# Mutating a minibinder against lysozyme

The starting design was a 64-residue minibinder, with two helices joined by a loop rich in glycine and serine. It could not be placed on its target, lysozyme, with any confidence. All structures and binding outcomes here were computed, and none were measured.

Target sequence: MANFDKSFERMFTNEGGFQNDPNDRGNWTSGVVGEGELKGTKMGISAMSYPNLDIANLTKGQVKTIYRTDWWDKHDIGSFPDVITYQLFDAAINHGFRRSVKMLQNAAGCKADGYVGPLTRIAVNDMDENDLLLNFLAERLVFMTHVPTWNLYGKGWAMRIAHNLKYGALDNDS

Starting binder: QEEKLTREEALEELDKLFDELMKKISQFSDGGGSGASSEEESEKLAALVMKYIPYFAKVYRRMR

Modelled complex:
């Protein structure tokens, strides 16, 4: 069974503390630089995603509750094979859950409609776990190279994929 | 059929791959660039990471 606590600690370790760079659109409640309030991002929780939240004063416990409730439990991430749960969790937070499901469906070779149904679960569970992991990370990388801001943030995103390749090996050791 | 690795051996190999990849990624410019050279650098960065995925896969498949 996938373990939320392990996945959260990885996410928390990779996320910085509070930052409010005014040039980062995620730090603005509107998602547009200079519009709305500049509230920043803390521990991966952004003003853009949570415009009414007191970002600067978030505690680790509050952040953990947000990730558990709004992402892990809401999307039943723990029900996927252990090899992919962290990867899906990380992608969902970074790209949105529906887009991450499309990546997973492409990786598993089923219809990429962004909705988890019985055919998606069969395809994901039947695929060789190393192939699933590698296909998913490749799909994720291809997507990121087509995001208009790849030329700005691509180095950081490439480093995230490198970390996830290392985590994939750790998740196969049980 | 490649020989299996102990967990310690596999983690050591993955650390070497990770360090090598991170060092190569670090040689790319941070964001803020524009124009054709910026697009070429971005494509090279994507190609670099894609090149390393099979290297990690080989270690995964050899783990005990």
């Amino acid at each position: 069974m996938a373990n939320f606590d392990k996945s959260f600690e990885r996410m928390f370790t990779n996320e910085g503390g509070f930052q409010n760079d005014p040039n980062d659109r995620g730090n603005w409640t509107s998602g547009v630089v200079g519009e709305g309030e500049l509230k920043g991002t803390k521990m991966g929780i952004s003003a853009m995603s949570y415009p009414n939240l007191d970002i600067a004063n978030l505690t680790k416990g509050q952040v953990k509750t947000i990730y558990r409730t709004d992402w892990w439990d809401k999307h039943d991430i723990g029900s996927f094979p252990d090899v992919i749960t962290y990867q899906l969790f990380d992608a969902a937070i970074n790209h949105g859950f529906r887009r991450s499901v499309k990546m997973l469906q492409n990786a598993a070779g089923c219809k990429a409609d962004g909705y988890v149904g019985p055919l998606t679960r069969i395809a994901v569970n039947d695929m060789d776990e190393n192939d699933l992991l590698l296909n998913f990370l490749a799909e994720r990388l291809v997507f990121m190279t087509h995001v208009p801001t790849w030329n700005l943030y691509g180095k950081g995103w490439a480093m995230r994929i490198a970390h996830n390749l290392k985590y994939g090996a750790l998740d196969n050791d049980s | 059929q490649e020989e299996k690795l102990t967990r310690e051996e596999a983690l050591e190999e993955l650390d070497k791959l990770f360090d090598e990849l991170m060092k190569k990624i670090s040689q790319f410019s941070d964001g803020g660039g524009s124009g054709a050279s910026s697009e070429e650098e971005s494509e090279k960065l994507a190609a670099l990471v894609m090149k390393y995925i099979p290297y990690f896969a080989k270690v995964y498949r050899r783990m005990r």

Each round mutated the best design so far, called the reference. Every mutation is in the binder, and residues numbered above 64 belong to the target.

## Round 1: M22K+S29P

M22 lay in the first helix and S29 in the loop, neither with known target partners. Predicted binding held steady versus the reference. The variant still had no dependable position on lysozyme, so the starting design stayed.

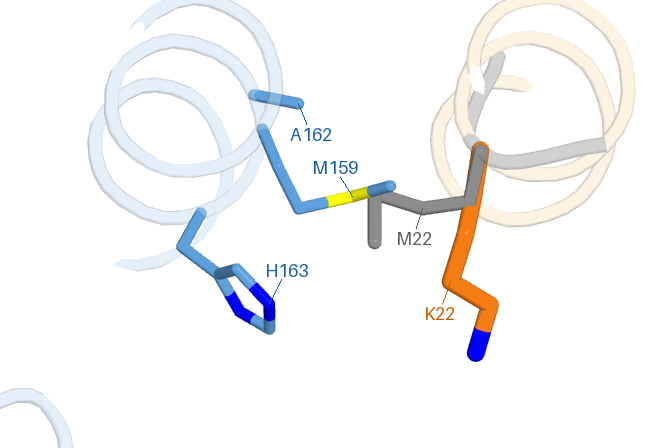
M22K near target M159, A162 and H163, with the old side chain in gray, the new one in orange and target residues in blue. Only one of the repeated predictions is pictured each time, with dashes for its possible hydrogen bonds; only those that persist from model to model count as bonds in the text.

## Round 2: M22K+S26E+S37L

This set changed M22 and S26 in the first helix and S37 in the loop, again with no established contacts. Once it was made, the predicted interaction was strengthened, and the variant became the reference.

The binder now had a defined site. K22 lay against target M159, and the backbone of E26 hydrogen-bonded to K155. L37 rested on target N151 and formed a backbone-to-backbone hydrogen bond with it. M22K had not helped alongside S29P, which points toward the other mutations or the combination.

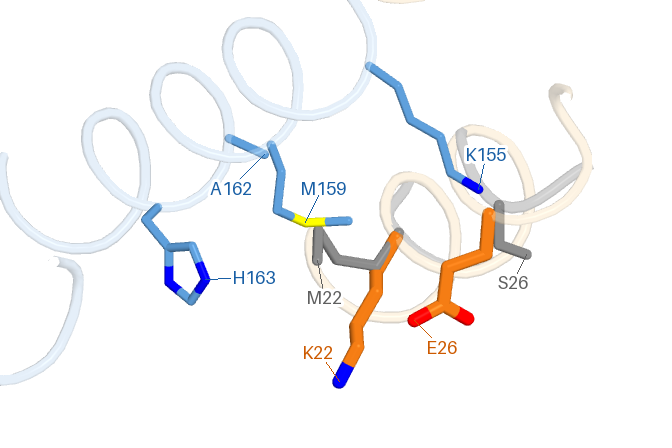
M22K and S26E with target K155, M159, A162 and H163.

## Round 3: E26Q+L37E

E26 had supplied a backbone bond to target K155, while L37 held the loop against N151. With this pair, binding was expected to decrease relative to the reference, and the variant was dropped.

Its placement became uncertain. Backbone bonds can in principle survive substitution, so losing leucine's nonpolar surface or glutamate's charge near the target lysine may have mattered.

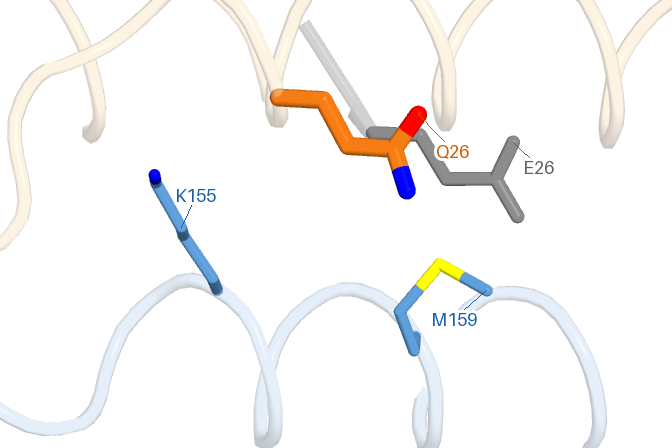
E26Q with target K155 and M159.

## Round 4: G31Q+F56L

Loop residue G31 only grazed target N151 and L152, and F56 in the second helix leaned on L165. After G31Q+F56L, predicted affinity was much lower, so the reference stayed.

No reliable binding geometry remained. Glutamine may have restricted a turn that suited glycine, and leucine offers less surface than a phenyl ring, but the effects could not be separated.

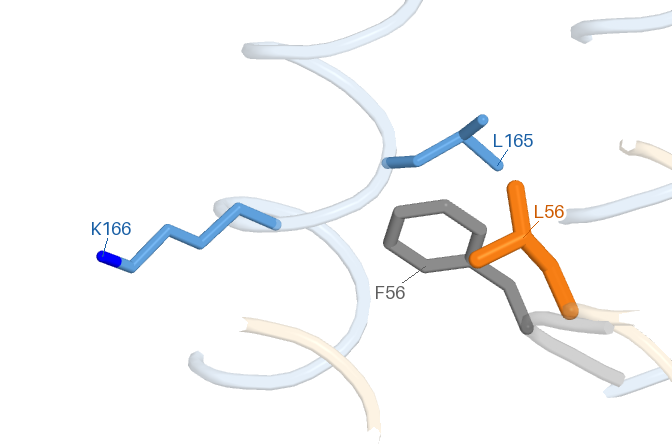
F56L with target L165 and K166.

## Round 5: S29D+F56L

S29 brushed target K155, and F56 again started against L165. For this combination, modelled binding got worse, and neither mutation was kept.

The complex was again poorly defined, even with an acidic residue introduced where it might have met K155. Both rounds containing F56L had lost ground, which cast suspicion on it without isolating it.

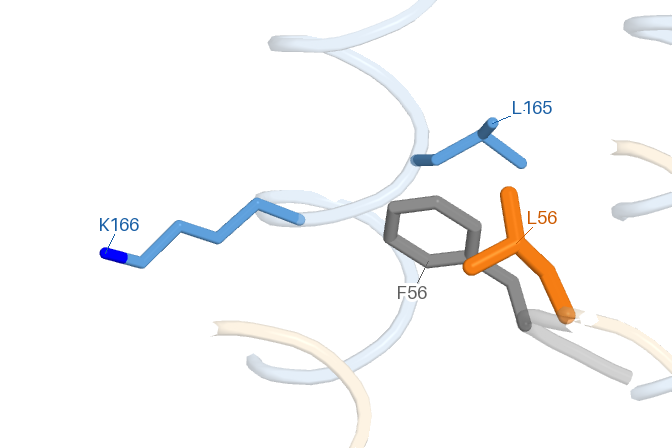
F56L beside target L165 and K166.

## Round 6: E26L

E26, late in the first helix, had its backbone bonded to target K155. Replacing it with leucine did not move predicted binding appreciably, and glutamate was retained.

L26 lay against target M159 instead. Elsewhere, binder R7 bonded to the backbone of target A169, L11 met that same alanine, and I25 reached K155. The new contacts may have offset the lost bond. The charge at position 26 thus looked dispensable, making L37E the likelier problem in round 3, although glutamine was never tried alone.

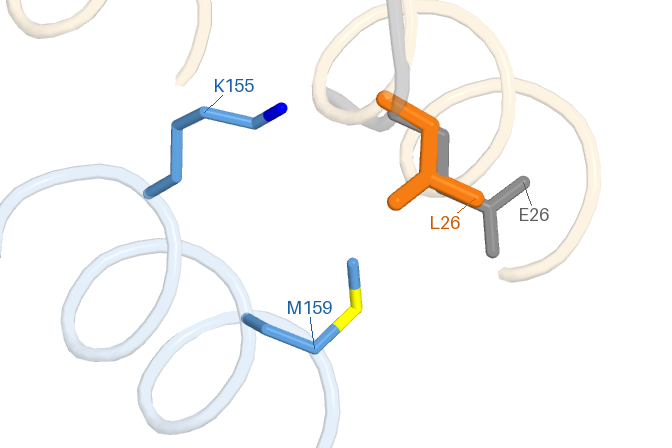
E26L with target K155 and M159.

## Round 7: L21F+E26Q+L45I

L21 sat on target A162, and E26 bonded to K155. L45, in the second helix, nestled among target W150, G154, K155 and A158. With all three mutated, predicted binding deteriorated sharply, and the reference was unchanged.

The binder lost its defined placement. Alanine and glycine let a partner helix approach closely, so a larger ring or a β-branched isoleucine might have fitted poorly, though no single mutation could be blamed.

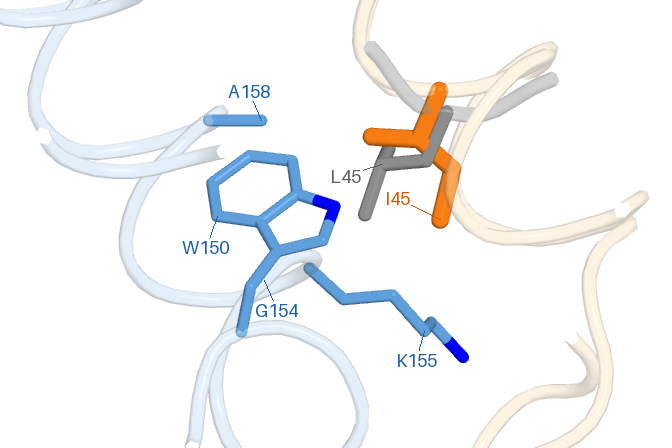
L45I with target W150, G154, K155 and A158.

## Round 8: L14I+F56R

L14 in the first helix touched target A169, and F56 covered L165. Once these mutations were made, the modelled interaction was severely undermined, and both were discarded.

There was no trustworthy pose to inspect. Arginine would bring charge to a hydrophobic patch, a plausible cost, while isoleucine is less favorable in helices than leucine.

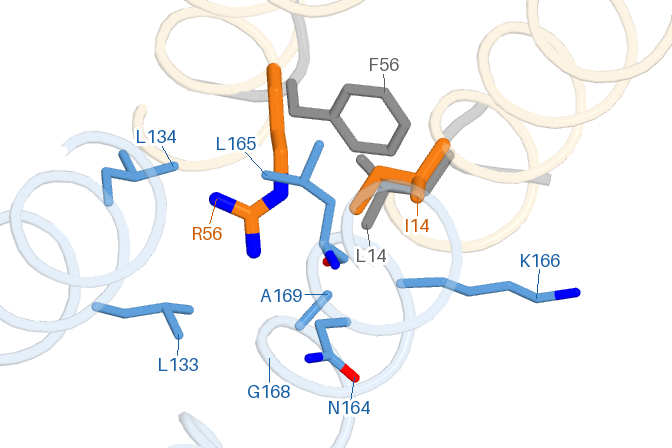
F56R and L14I laid onto the earlier design's pose, with target L133, L134, N164, L165, K166, G168 and A169.

## Round 9: K4L+S29P

K4, near the binder's N-terminus, had no consistent partner, and S29 only skimmed target K155. With this pair, binding was expected to increase, and the variant became the reference.

L4 still made no lasting contact, and P29 remained marginal. The gains appeared in the first helix, where R7 bonded to the backbone of target A169 and L11 settled against that residue. Proline may have stiffened the loop, but S29P had not helped in round 1, and the mutated residues' own contacts did not explain the result.

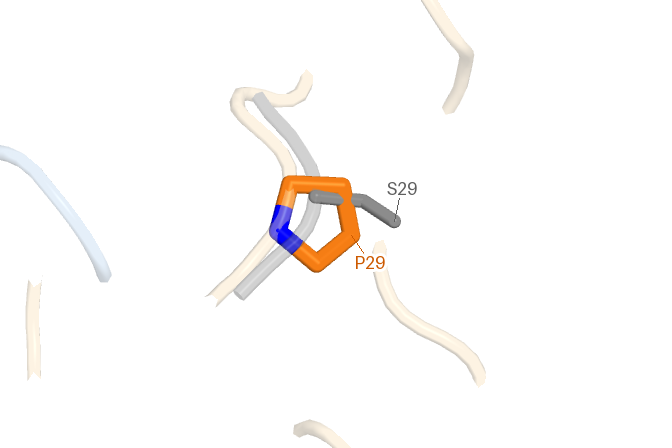
S29P, with no target residue close enough to be drawn.

## Round 10: G32T

G32 was a loop residue without a persistent target contact. After G32T, predicted affinity was higher, and the mutation was carried forward.

T32 rested against target Y153. As this was a lone mutation, the credit was clear. Threonine probably helped by offering a small surface to the aromatic ring while narrowing the loop's range of shapes.

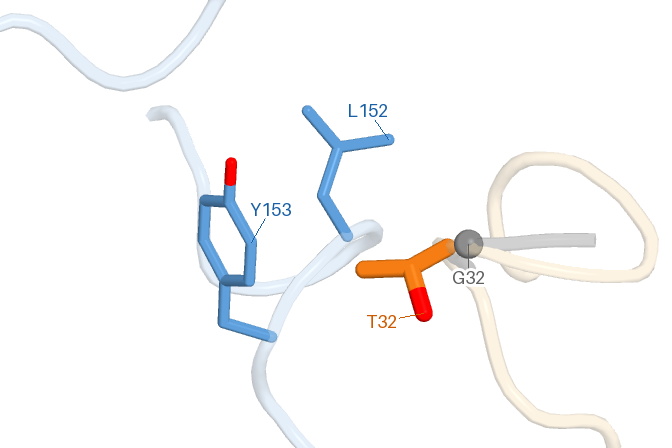
G32T with target L152 and Y153.

## Round 11: A36P+P54N

Loop residue A36 contacted target N151, whereas P54 in the second helix had no regular partner. Here modelled binding got much better, giving a new reference.

P36 spanned target N151 and L152, while N54 still had no steady contact. Binder T32 gained a backbone-to-backbone bond with target L152, E26 reached M159, and M50 met A138. In exchange, binder L14 left target A169, A46 left T145, and Y60 lost its backbone bond to N130.

Proline restricts the backbone and lacks an amide hydrogen, so it can organize a loop but disrupt a helix. Adding one to the loop and removing one from the helix could both have helped.

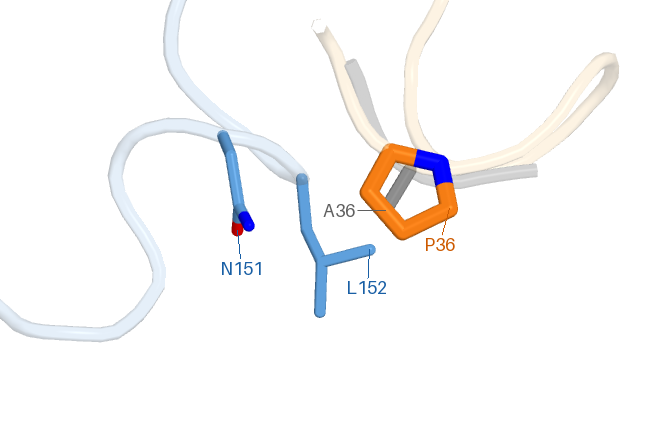
A36P with target N151 and L152.

## Round 12: F18M+L45F

F18 in the first helix lay across target A162, H163 and K166, and L45 fitted against W150, G154 and A158. This pair greatly impaired predicted binding and was not kept.

The binder could no longer be placed reliably. Methionine removed a broad ring from one helix, while phenylalanine may have crowded the close approach of the other.

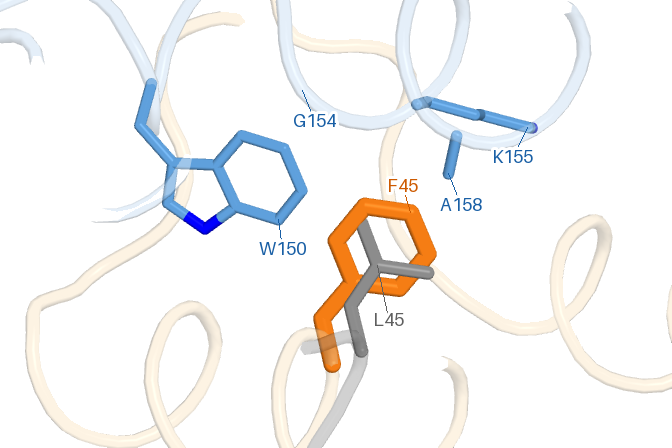
L45F with target W150, G154, K155 and A158.

## Round 13: L45E+F56V

L45 occupied the patch at target W150, G154 and A158, and F56 now bridged L134 and L165. With both replaced, predicted binding deteriorated steeply, so the reference stayed.

E45 only grazed W150, and V56 kept L134 but lost L165. Binder F18 shifted from target A162 and H163 toward L165, F28 met K155 and A158, and E26 left M159. A charge on a nonpolar patch and a shortened side chain probably weakened the second helix's hold together.

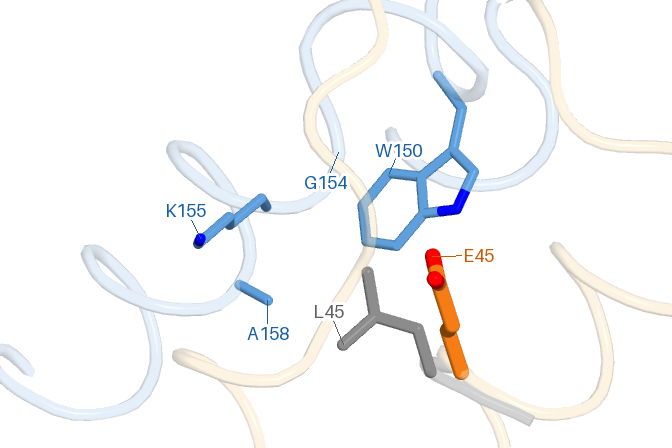
L45E with target W150, G154, K155 and A158.

## Round 14: F18M

This time the only change was at F18, whose ring covered target A162, H163 and K166. Once F18M was made, the predicted interaction was undermined, and phenylalanine stayed.

M18 retained only K166, and a new contact between binder K22 and target H163 did not compensate. A flexible chain apparently could not replace the flat ring. The loss was smaller than in round 12, suggesting that L45F had added its own penalty there.

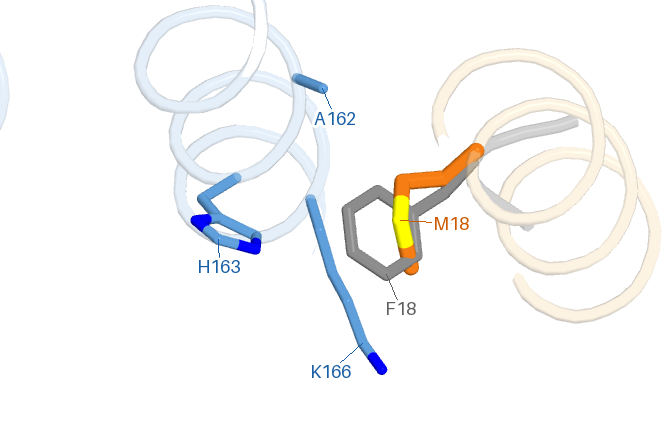
F18M with target A162, H163 and K166.

## Round 15: D15E+I25P+E26Y

In the first helix, D15 formed a salt bridge with target K166, I25 lay on A158 and M159, and E26 engaged K155 and M159. For this variant, binding was expected to decrease greatly, and it was set aside.

Its position on the target was unresolved. Proline in the helix was the obvious suspect, although the longer acid and bulky tyrosine could also have contributed.

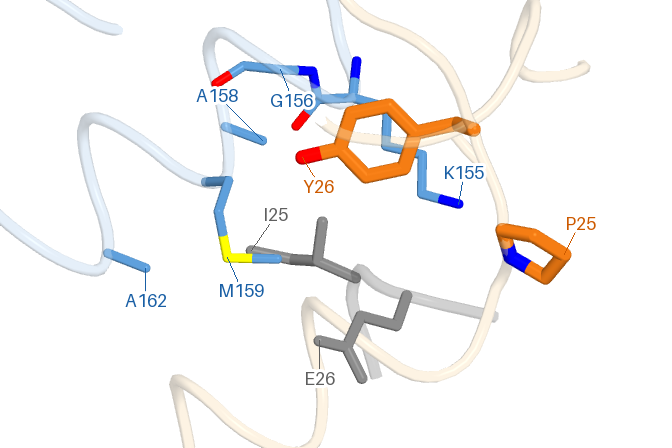
E26Y and I25P laid onto the earlier design's pose, with target K155, G156, A158, M159 and A162.

## Round 16: K22I

K22 in the first helix leaned against target M159. After K22I, predicted affinity was about the same, and lysine was retained.

I22 made the same contact, suggesting that lysine's hydrocarbon stem mattered more here than its charge.

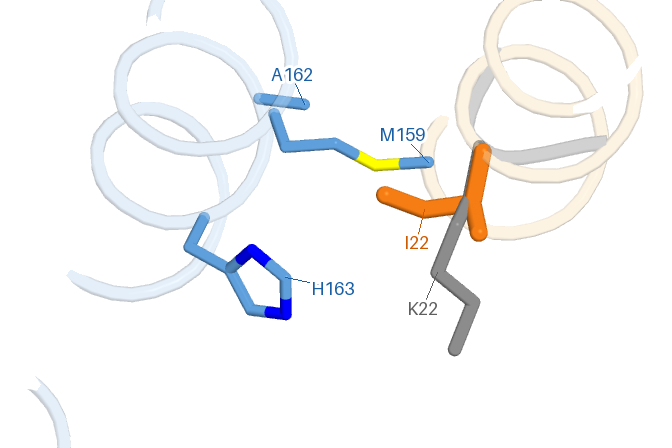
K22I with target M159, A162 and H163.

## What this target wants from a binder

The best design came from round 11 and carried K4L+M22K+S26E+S29P+G32T+A36P+S37L+P54N. It had a confidently modelled interface and was predicted to bind far better than the start.

Final binder: QEELLTREEALEELDKLFDELKKKIEQFPDGTGSGPLSEEESEKLAALVMKYINYFAKVYRRMR

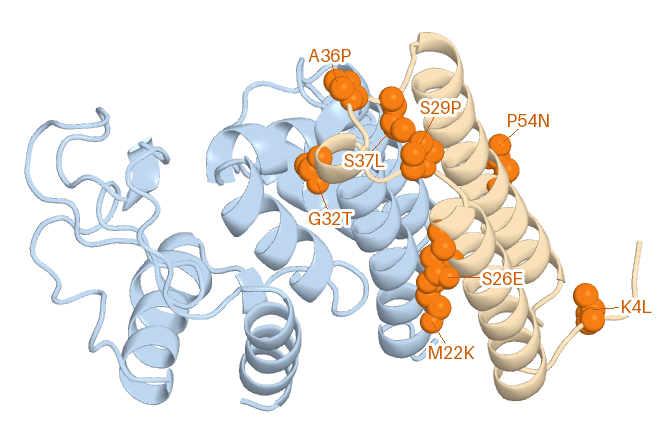
The final complex, with the target in pale blue, the binder in pale orange and side chains that differ from the start as orange spheres.

The predictions favor two helices presenting nonpolar faces to the target. On the first, the clearest preference is for the ring of F18 over target A162, H163 and K166, flanked by the aliphatic L11, L21 and I25. Binder D15 adds a salt bridge to target K166, and R7 bonds to the backbone of L170 and N172. Positions 22 and 26, beside target M159, tolerate either charged or aliphatic side chains.

On the second helix, the models favor leucine at 45 against target W150, G154 and A158, and phenylalanine at 56 against L134 and L165, although neither was mutated alone. Binder V49, M50, I53 and Y60 extend that hydrophobic face.

The favored loop lies along target N151, L152 and Y153, with a small threonine at 32, proline at 36 and leucine at 37, secured by backbone hydrogen bonds. The predictions argue against replacing F18 with a flexible chain and, more tentatively, against charge at 37, 45 or 56, reshaping L45, shrinking F56, or placing proline within either helix.